Designing a minibinder against BrxF

The target was BrxF, a P-loop-containing protein of the BREX-3 system from an Anaerolineae bacterium.

Target sequence: MSRHSLTTLTELERLLPNVARQYHRFILVVGPVGSGKTPLLKELCRRQDIPYLNVNLALSQCLLDLTSKERPLRVRRLLDDVIGEQPGDVIVLDNIELLFDPALHLDPLVCLQALSRNKTLIVAWSGTYDEKKVLTYAEPGHPEYRRYECPEVIVIALR

Starting minibinder sequence: MRKIVKKLIKRARKKGLDDDEISFFLKFVLFNIDDLRAYKKGEIGEDDLGFDFNEEGIYDTIKKKAKKKRFKLSDSTIKIMKKMFIKLIKKLLS

Modelled complex:
């Protein structure tokens, strides 16, 4: 693990007690694809004994049994269920790309924030976060591109 | 449907697919699954599917979707995804 990654990991570990007292117990780890989000978060899970959830895998299995009309009606409850099935007060969510599918009619940031009331969510987010506090997912022109100005969320930016 | 997808994911990991590649494949399945179910029921024909209903058509469609998403997939990875999708189709239509 690089010196930069170890510093970021230590920062995340220091945040955990304080974020547990927040109304929304929600941390984003933001970086472009290949920025090291997954290795970082897997190491955090190993060191802190935190469950690691691959959201694409867990949620897609539930959605495959539903019709395309049912999916946007059920997706928030299904996500809450798969999160709630995990032990403990803290969980890492990785591979969340499915939440950005326009067919689900979901605001992923708002959805995840709402689900962070009773369990701390540490979420890998494939995008950017700049000095003006603009959070993006994907790139402009991508069909799943999202842009949030000054979101009320704790962000740990990689690169 | 969940059970067969779990098995396909395990095989994909054994063949070296990473989580991003598996996520791409699962979105590809979700995009096509409703049409495949409608096809099974006789509600639509092959021409209504988003891909030609053969091995080359499936390969080409996966490759085209990856290009649109600017997601780099090797030819060997696309062949693995094609085989997984064909297995899924066979189970669904049986």
């Amino acid at each position: 693990m690089s010196r930069h990654s170890l510093t970021t990991l230590t920062e995340l570990e220091r945040l955990l007690p304080n974020v547990a007292r927040q109304y929304h117990r929600f941390i984003l780890v933001v970086g472009p694809v290949g920025s090291g989000k997954t290795p970082l978060l897997k190491e955090l899970c190993r060191r802190q004994d935190i469950p690691y959830l691959n959201v694409n895998l867990a949620l897609s299995q539930c959605l495959l049994d539903l019709t395309s009309k049912e999916r946007p009606l059920r997706v928030r409850r299904l996500l809450d269920d798969v999160i709630g099935e995990q032990p403990g007060d803290v969980i890492v969510l990785d591979n969340i790309e499915l939440l950005f599918d326009p067919a689900l009619h979901l605001d992923p940031l708002v959805c995840l924030q709402a689900l962070s009331r009773n369990k701390t969510l540490i979420v890998a987010w494939s995008g950017t976060y700049d000095e003006k506090k603009v959070l993006t997912y994907a790139e402009p022109g991508h069909p799943e591109y999202r842009r949030y100005e000054c979101p009320e969320v704790i962000v740990i930016a990689l690169r | 449907m969940r059970k067969i997808v779990k098995k396909l994911i395990k095989r994909a990991r054994k063949k070296g697919l990473d989580d991003d590649e598996i996520s791409f494949f699962l979105k590809f399945v979700l995009f096509n699954i409703d049409d495949l179910r409608a096809y099974k029921k006789g509600e639509i024909g092959e021409d209504d599917l988003g891909f030609d209903f053969n091995e080359e058509g499936i390969y080409d469609t996966i490759k085209k979707k990856a290009k649109k998403k600017r997601f780099k997939l090797s030819d060997s990875t696309i062949k693995i995804m094609k085989k997984m999708f064909i297995k899924l189709i066979k189970k669904l239509l049986s």

All structures and binding outcomes described here came from computation, and none was measured.

Swapping L26→F and R37→D in the binder gave a design that ranked far below the starting one. L26, on the binder's second helix, had rested against target L57 and S60, while R37 had hydrogen-bonded to the backbone of target L64. Aspartate cannot donate that bond, and phenylalanine needs more room than leucine. Either might have mattered, but the design had no reliable pose to inspect. The starting sequence remained the working design.

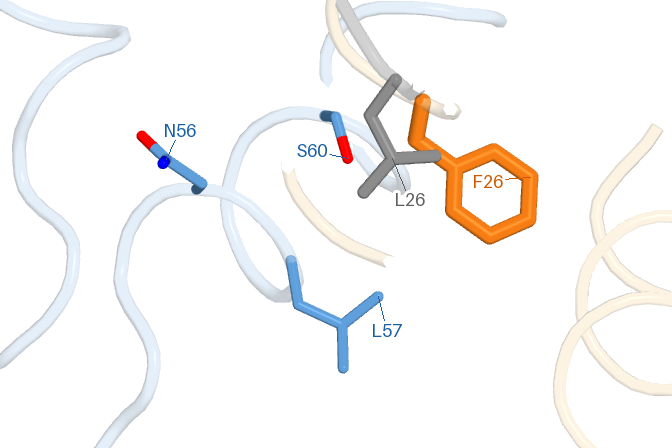
L26→F beside target N56, L57 and S60, with the old side chain in gray, the new one in orange and target residues in blue. Only one of the repeated predictions is pictured each time, with dashes for its possible hydrogen bonds; only those that persist from model to model count as bonds in the text.

The pair L26→P and L30→F was predicted to be harmless, scoring about level with the working design. Proline kept the contact with target L57 but lost S60. Binder position 30 traded target S60 and L64 for R71 while holding on to L63 and L98. Proline usually strains a helix, so new polar contacts, including a salt bridge from binder R37 to target D65, may have offset a cost. Neither swap was kept.

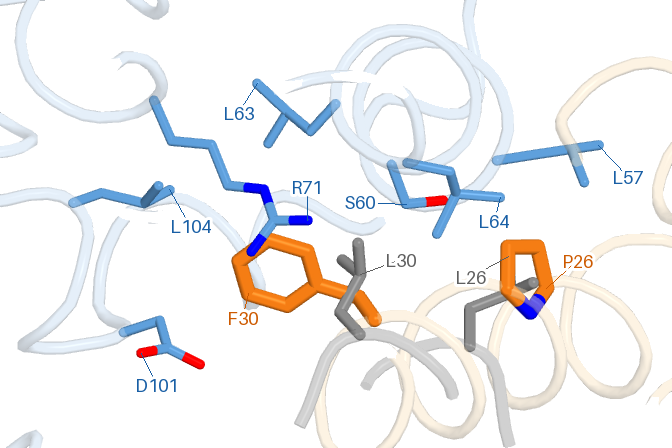
L30→F and L26→P near target L57, S60, L63, L64 and R71.

With M1→F and R37→K, the modelled interaction got weaker. The binder's first residue had lain against target L64, the residue whose backbone R37 bonded. Lysine preserves arginine's charge but offers fewer hydrogen-bond donors, and phenylalanine is stiffer than methionine. No dependable pose emerged to tell these effects apart.

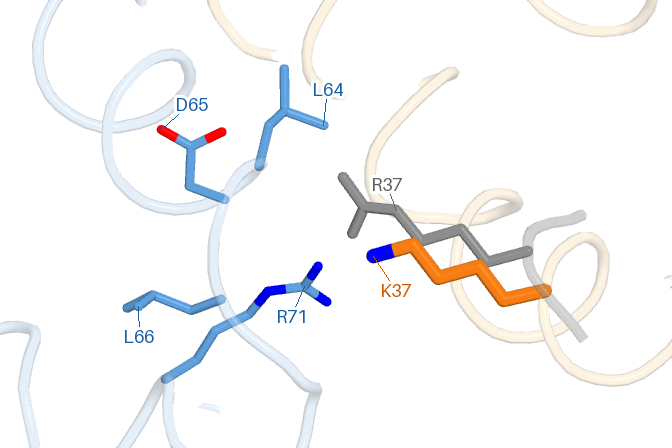
R37→K beside target L64, D65, L66 and R71.

A design carrying R2→S and D34→T scored far below the working design. R2, in the binder's first helix, had touched target Q61 and C62. D34, in the second, had formed a hydrogen bond with target S68 and a salt bridge with R71. Neutral threonine cannot make that bridge, a plausible source of the loss, although the new design could not be placed with confidence.

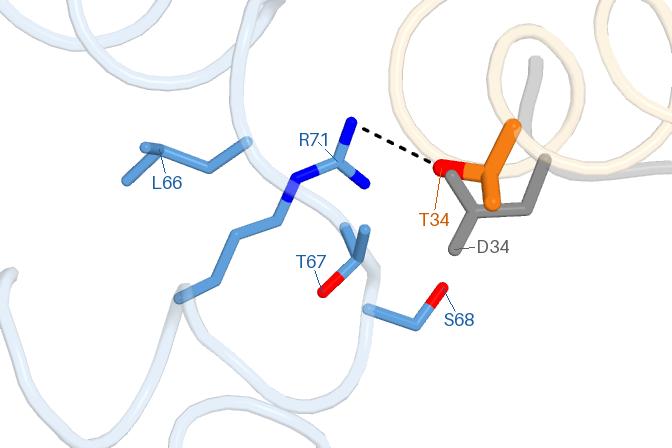
D34→T beside target T67, S68 and R71.

Combining L26→Y with D34→E was predicted to be harmful. Tyrosine extended the contacts of binder position 26 from target L57 and S60 to Q61 and L64. Glutamate touched target T67 and S68 and bonded to the S68 backbone, but made no salt bridge with R71. Keeping the charge had not kept the pairing, and a wider set of contacts had not improved the design.

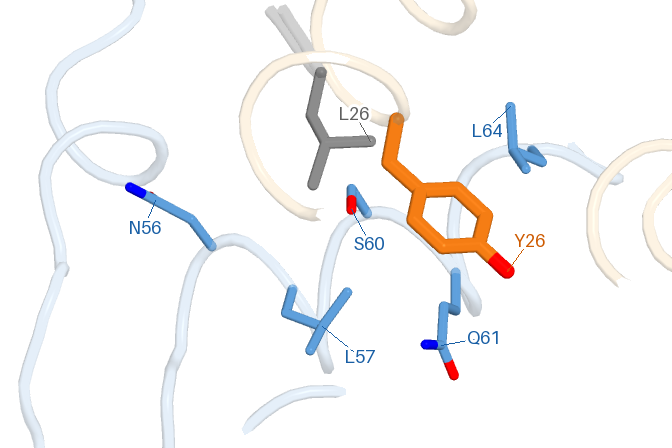
L26→Y among target L57, S60, Q61 and L64.

The swaps R2→F and K69→A ranked lower than the working design. Phenylalanine put a nonpolar ring where binder R2 had met target Q61 and C62, and alanine shortened a third-helix lysine that had only grazed target E144. R2 had more contact to lose, but an uncertain pose left the cause open.

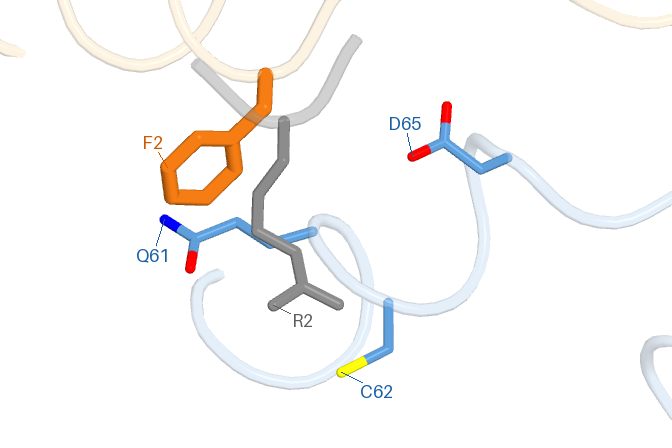
R2→F near target Q61, C62 and D65.

Introducing M1→Q and L30→M weakened the modelled interaction. Binder L30 had sat among target S60, L63, L64 and L98, a largely hydrophobic patch whose L64 also met binder M1. A polar glutamine and a more flexible methionine might have suited this surface less well, though there was no trustworthy pose to show it.

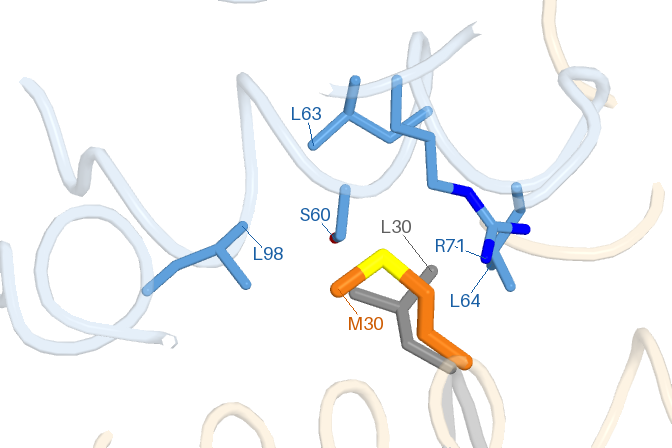
L30→M among target S60, L63, L64, R71 and L98.

Together, V5→L and I33→V were predicted to be very harmful, and the binder's placement became uncertain. Both original residues had leaned on target L64, one from each of the first two binder helices. Adding a carbon on one side and removing one on the other may have disturbed a close fit, even though both side chains stayed hydrophobic.

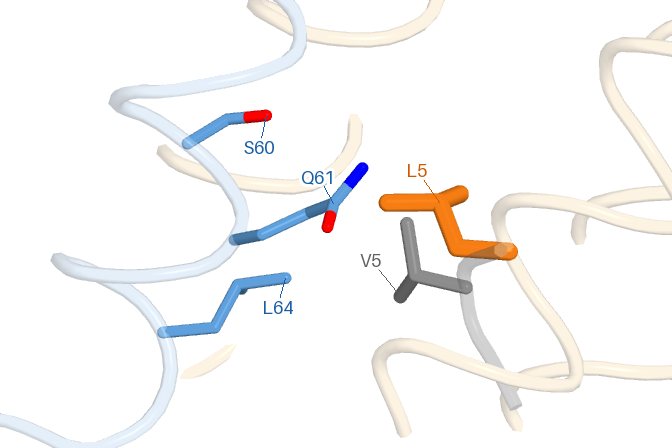
V5→L near target S60, Q61 and L64.

A design with S23→G and K69→E scored above the working design. Binder S23 had hydrogen-bonded to target N56, whereas glycine only brushed N56 and L57, and E69 had no consistent target contact. The new contacts appeared nearby: binder D19 bonded through its backbone to target N54 and rested on L57, and binder D20 also bonded to N54. Binder R2 and K6 lost their contacts with target Q61. Removing the serine side chain may have let the start of the second helix settle closer. This became the working design.

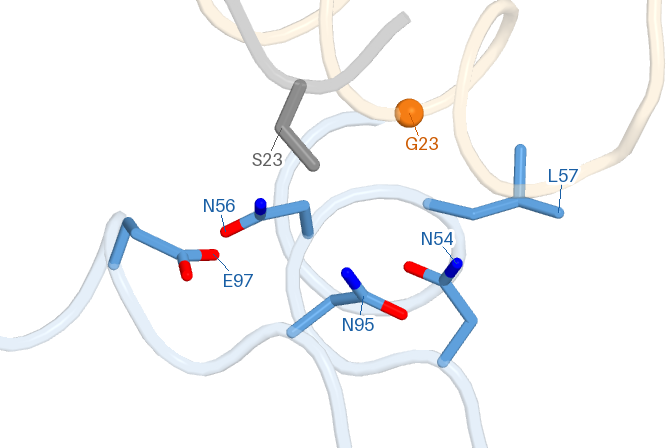
S23→G beside target N54, N56 and L57.

Making I9→V and D34→Q on this background lowered the ranking. Binder position 9, in the first helix, shifted from target Q61 to L57. Glutamine at 34 touched target T67, giving up the contact with S68 and the salt bridge with R71. As with threonine and glutamate, replacing this aspartate went with a poorer result, although always alongside another swap.

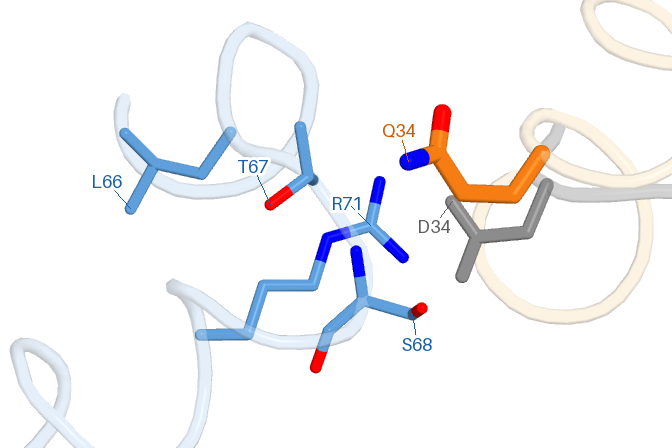
D34→Q beside target T67, S68 and R71.

The modelled interaction got much weaker with M1→Y and G23→S. Tyrosine still lay against target L64, and the restored serine again touched target N56. However, binder D19 lost its backbone bond to target N54, and binder R70 lost a salt bridge with target E139. This supported the idea that position 23 was best left small, but the tyrosine could have shared the blame.

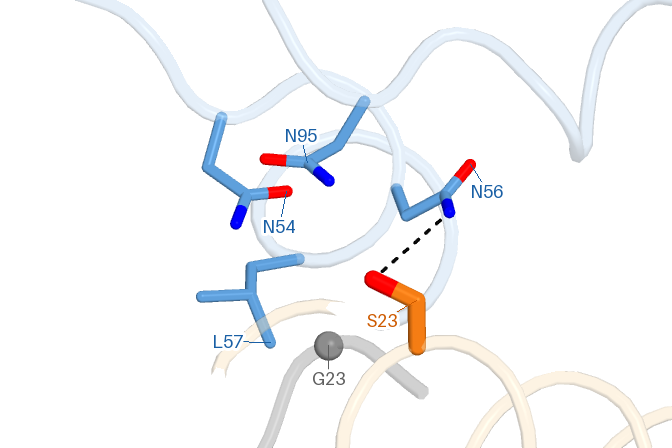
G23→S beside target N54, N56, L57 and N95.

Swapping D19→E and L26→K put the design far below the working one and left no convincing pose. Binder D19 had contacted target N54 and L57, and binder L26 had come to rest on target Q61. Lysine would bring a charge close to target L57 and L64, where shedding water could be costly. The longer acid at 19 might also have unsettled the start of the helix.

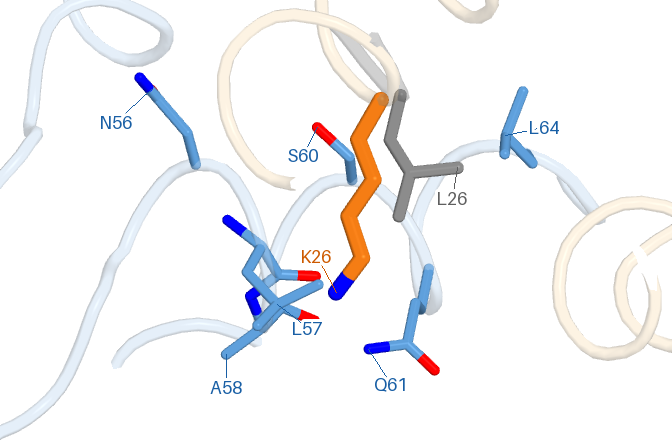
L26→K near target L57, S60, Q61 and L64, with the variant laid onto the earlier design's pose.

The design with D19→H and K27→R ranked far lower than the working design. Histidine made only glancing contact with target N95, and the bonds from binder positions 19 and 20 to target N54 both disappeared. Arginine at 27 kept lysine's contact with target L98 but lost E97. Losing the attachment at N54 was a plausible explanation, though the arginine was not tested alone.

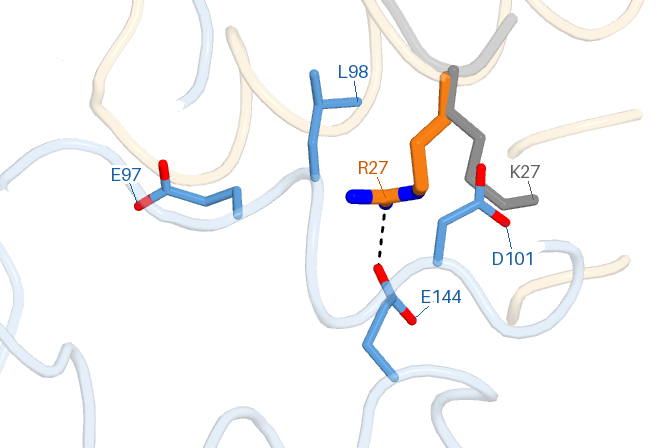
K27→R near target E97, L98, D101 and E144, with the old binder laid onto the new pose.

The pair K27→V and K68→I was predicted to be very helpful. Binder K27 had lain against target E97 and L98 without a salt bridge, and valine now met N56 and L98. On the third helix, K68 had scarcely reached target H142, whereas isoleucine sat against both H142 and P143. Binder E69 also gained a hydrogen bond to H142, despite approaching the like-charged E144. Branched hydrophobic side chains probably covered these surfaces better than flexible, charged lysines, though their separate contributions were unknown. Both swaps entered the working design.

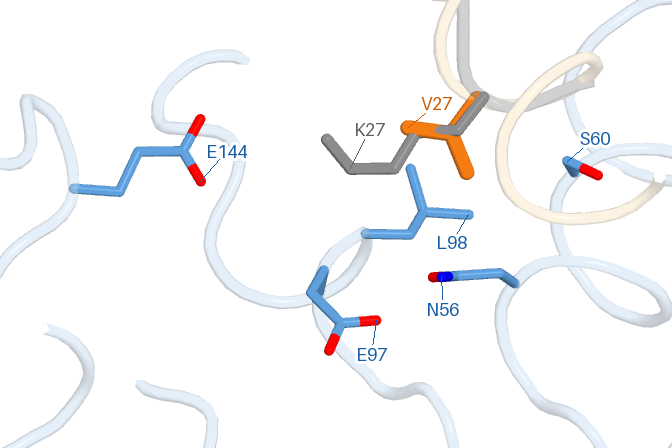
K27→V among target N56, S60, E97 and L98.

With L26→Y and R70→N, the design scored below the new working design. Tyrosine contacted target L64 in place of Q61, while binder M1 lost L64 and binder R2 lost its bonds to target D65, suggesting that the ring crowded this end of the binder. In the loop after the third helix, R70 had rested on target V33 and paired with E139. The short, neutral asparagine lost that salt bridge and hardly reached V33.

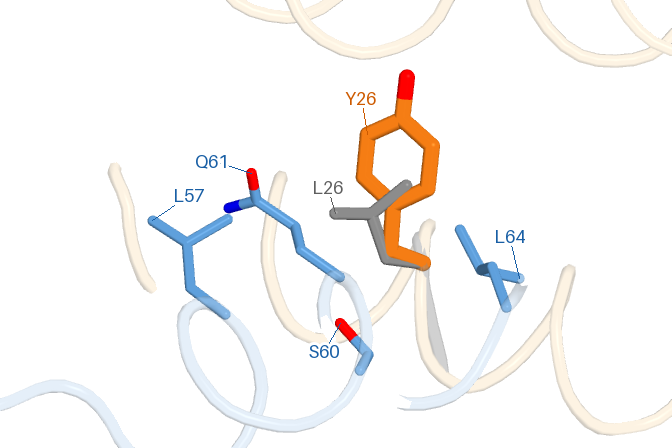
L26→Y beside target L57, S60, Q61 and L64.

The swaps D20→E and F31→K strengthened the modelled interaction. Binder position 20 exchanged its hydrogen bond with target N54 for a salt bridge with K42. F31, also on the second helix, had made no lasting target contact, but lysine formed salt bridges with target D101 and E144. Each new side chain thus reached an opposite charge, a likely basis for the gain, and both were carried forward.

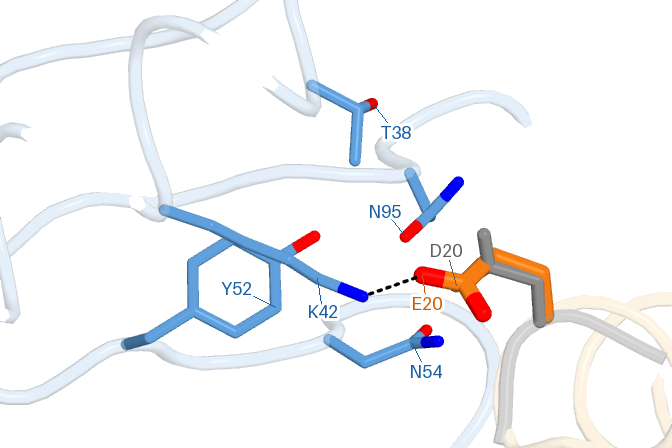
D20→E near target T38, K42, Y52 and N54.

Applying E20→D and R37→S left the ranking essentially unchanged. Aspartate gave up target K42 for hydrogen bonds with N54 and N95, and binder D19 lost its backbone bond to N54. Serine withdrew from the target, removing the positive charge that binder R37 had held near target R71. Either acid therefore seemed workable at 20, hinting that K31 had supplied much of the previous gain, unless relief of the repulsion masked a loss here. These swaps were not kept.

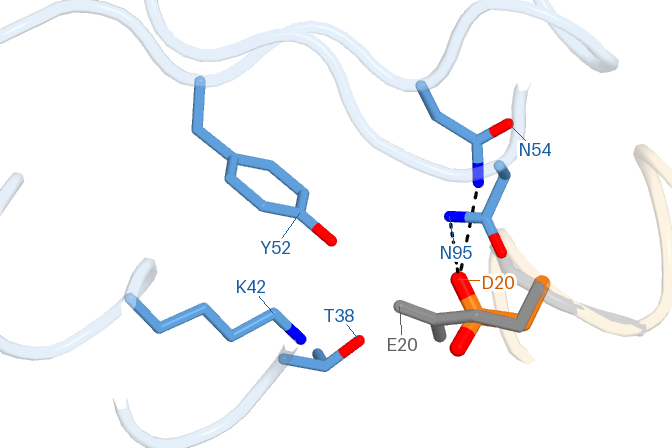
E20→D near target K42, N54 and N95.

The best design overall carried D20→E, S23→G, K27→V, F31→K, K68→I and K69→E. It ranked far above the starting design and had a confidently predicted interface.

Final sequence: MRKIVKKLIKRARKKGLDDEEIGFFLVFVLKNIDDLRAYKKGEIGEDDLGFDFNEEGIYDTIKKKAKIERFKLSDSTIKIMKKMFIKLIKKLLS

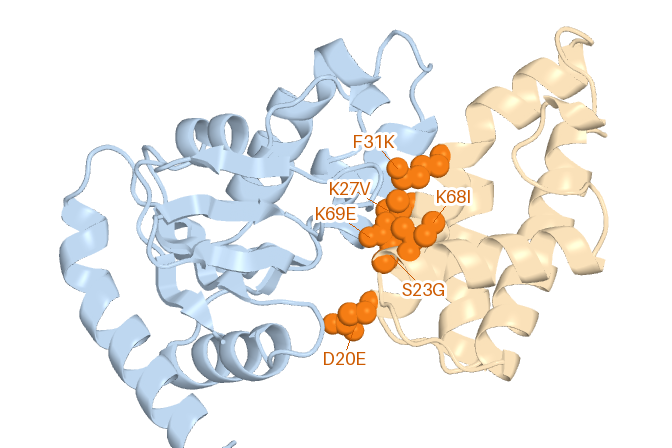
The whole final complex, with the target in pale blue, the binder in pale orange and side chains that differ from the start as orange spheres.

The predictions favored a hydrophobic center on the binder's second helix, supported by its first. Binder M1, V5, L30 and I33 gathered around target L64, with L30 also reaching L63 and L98, while binder I22 covered target L57. They favored a compact nonpolar side chain at binder position 27 against target L98, and glycine at 23, beside the attachment of binder D19 to target N54. On the third helix, a branched hydrophobic residue at 68 suited target H142 and P143, with binder E69 bonding to H142.

Around this center, the predictions favored charges able to reach a partner: aspartate at binder position 34 for target R71, lysine at 31 for target D101 and E144, arginine at 2 for target D65, arginine at 70 for target E139, and an acid at 20 for target K42 or N54. They disfavored designs with aromatic residues or lysine at binder position 26, and those that replaced binder M1, R2, D19 or D34 or resized both V5 and I33. Because swaps were always made in pairs, these preferences were firmer for the combinations than for any single residue.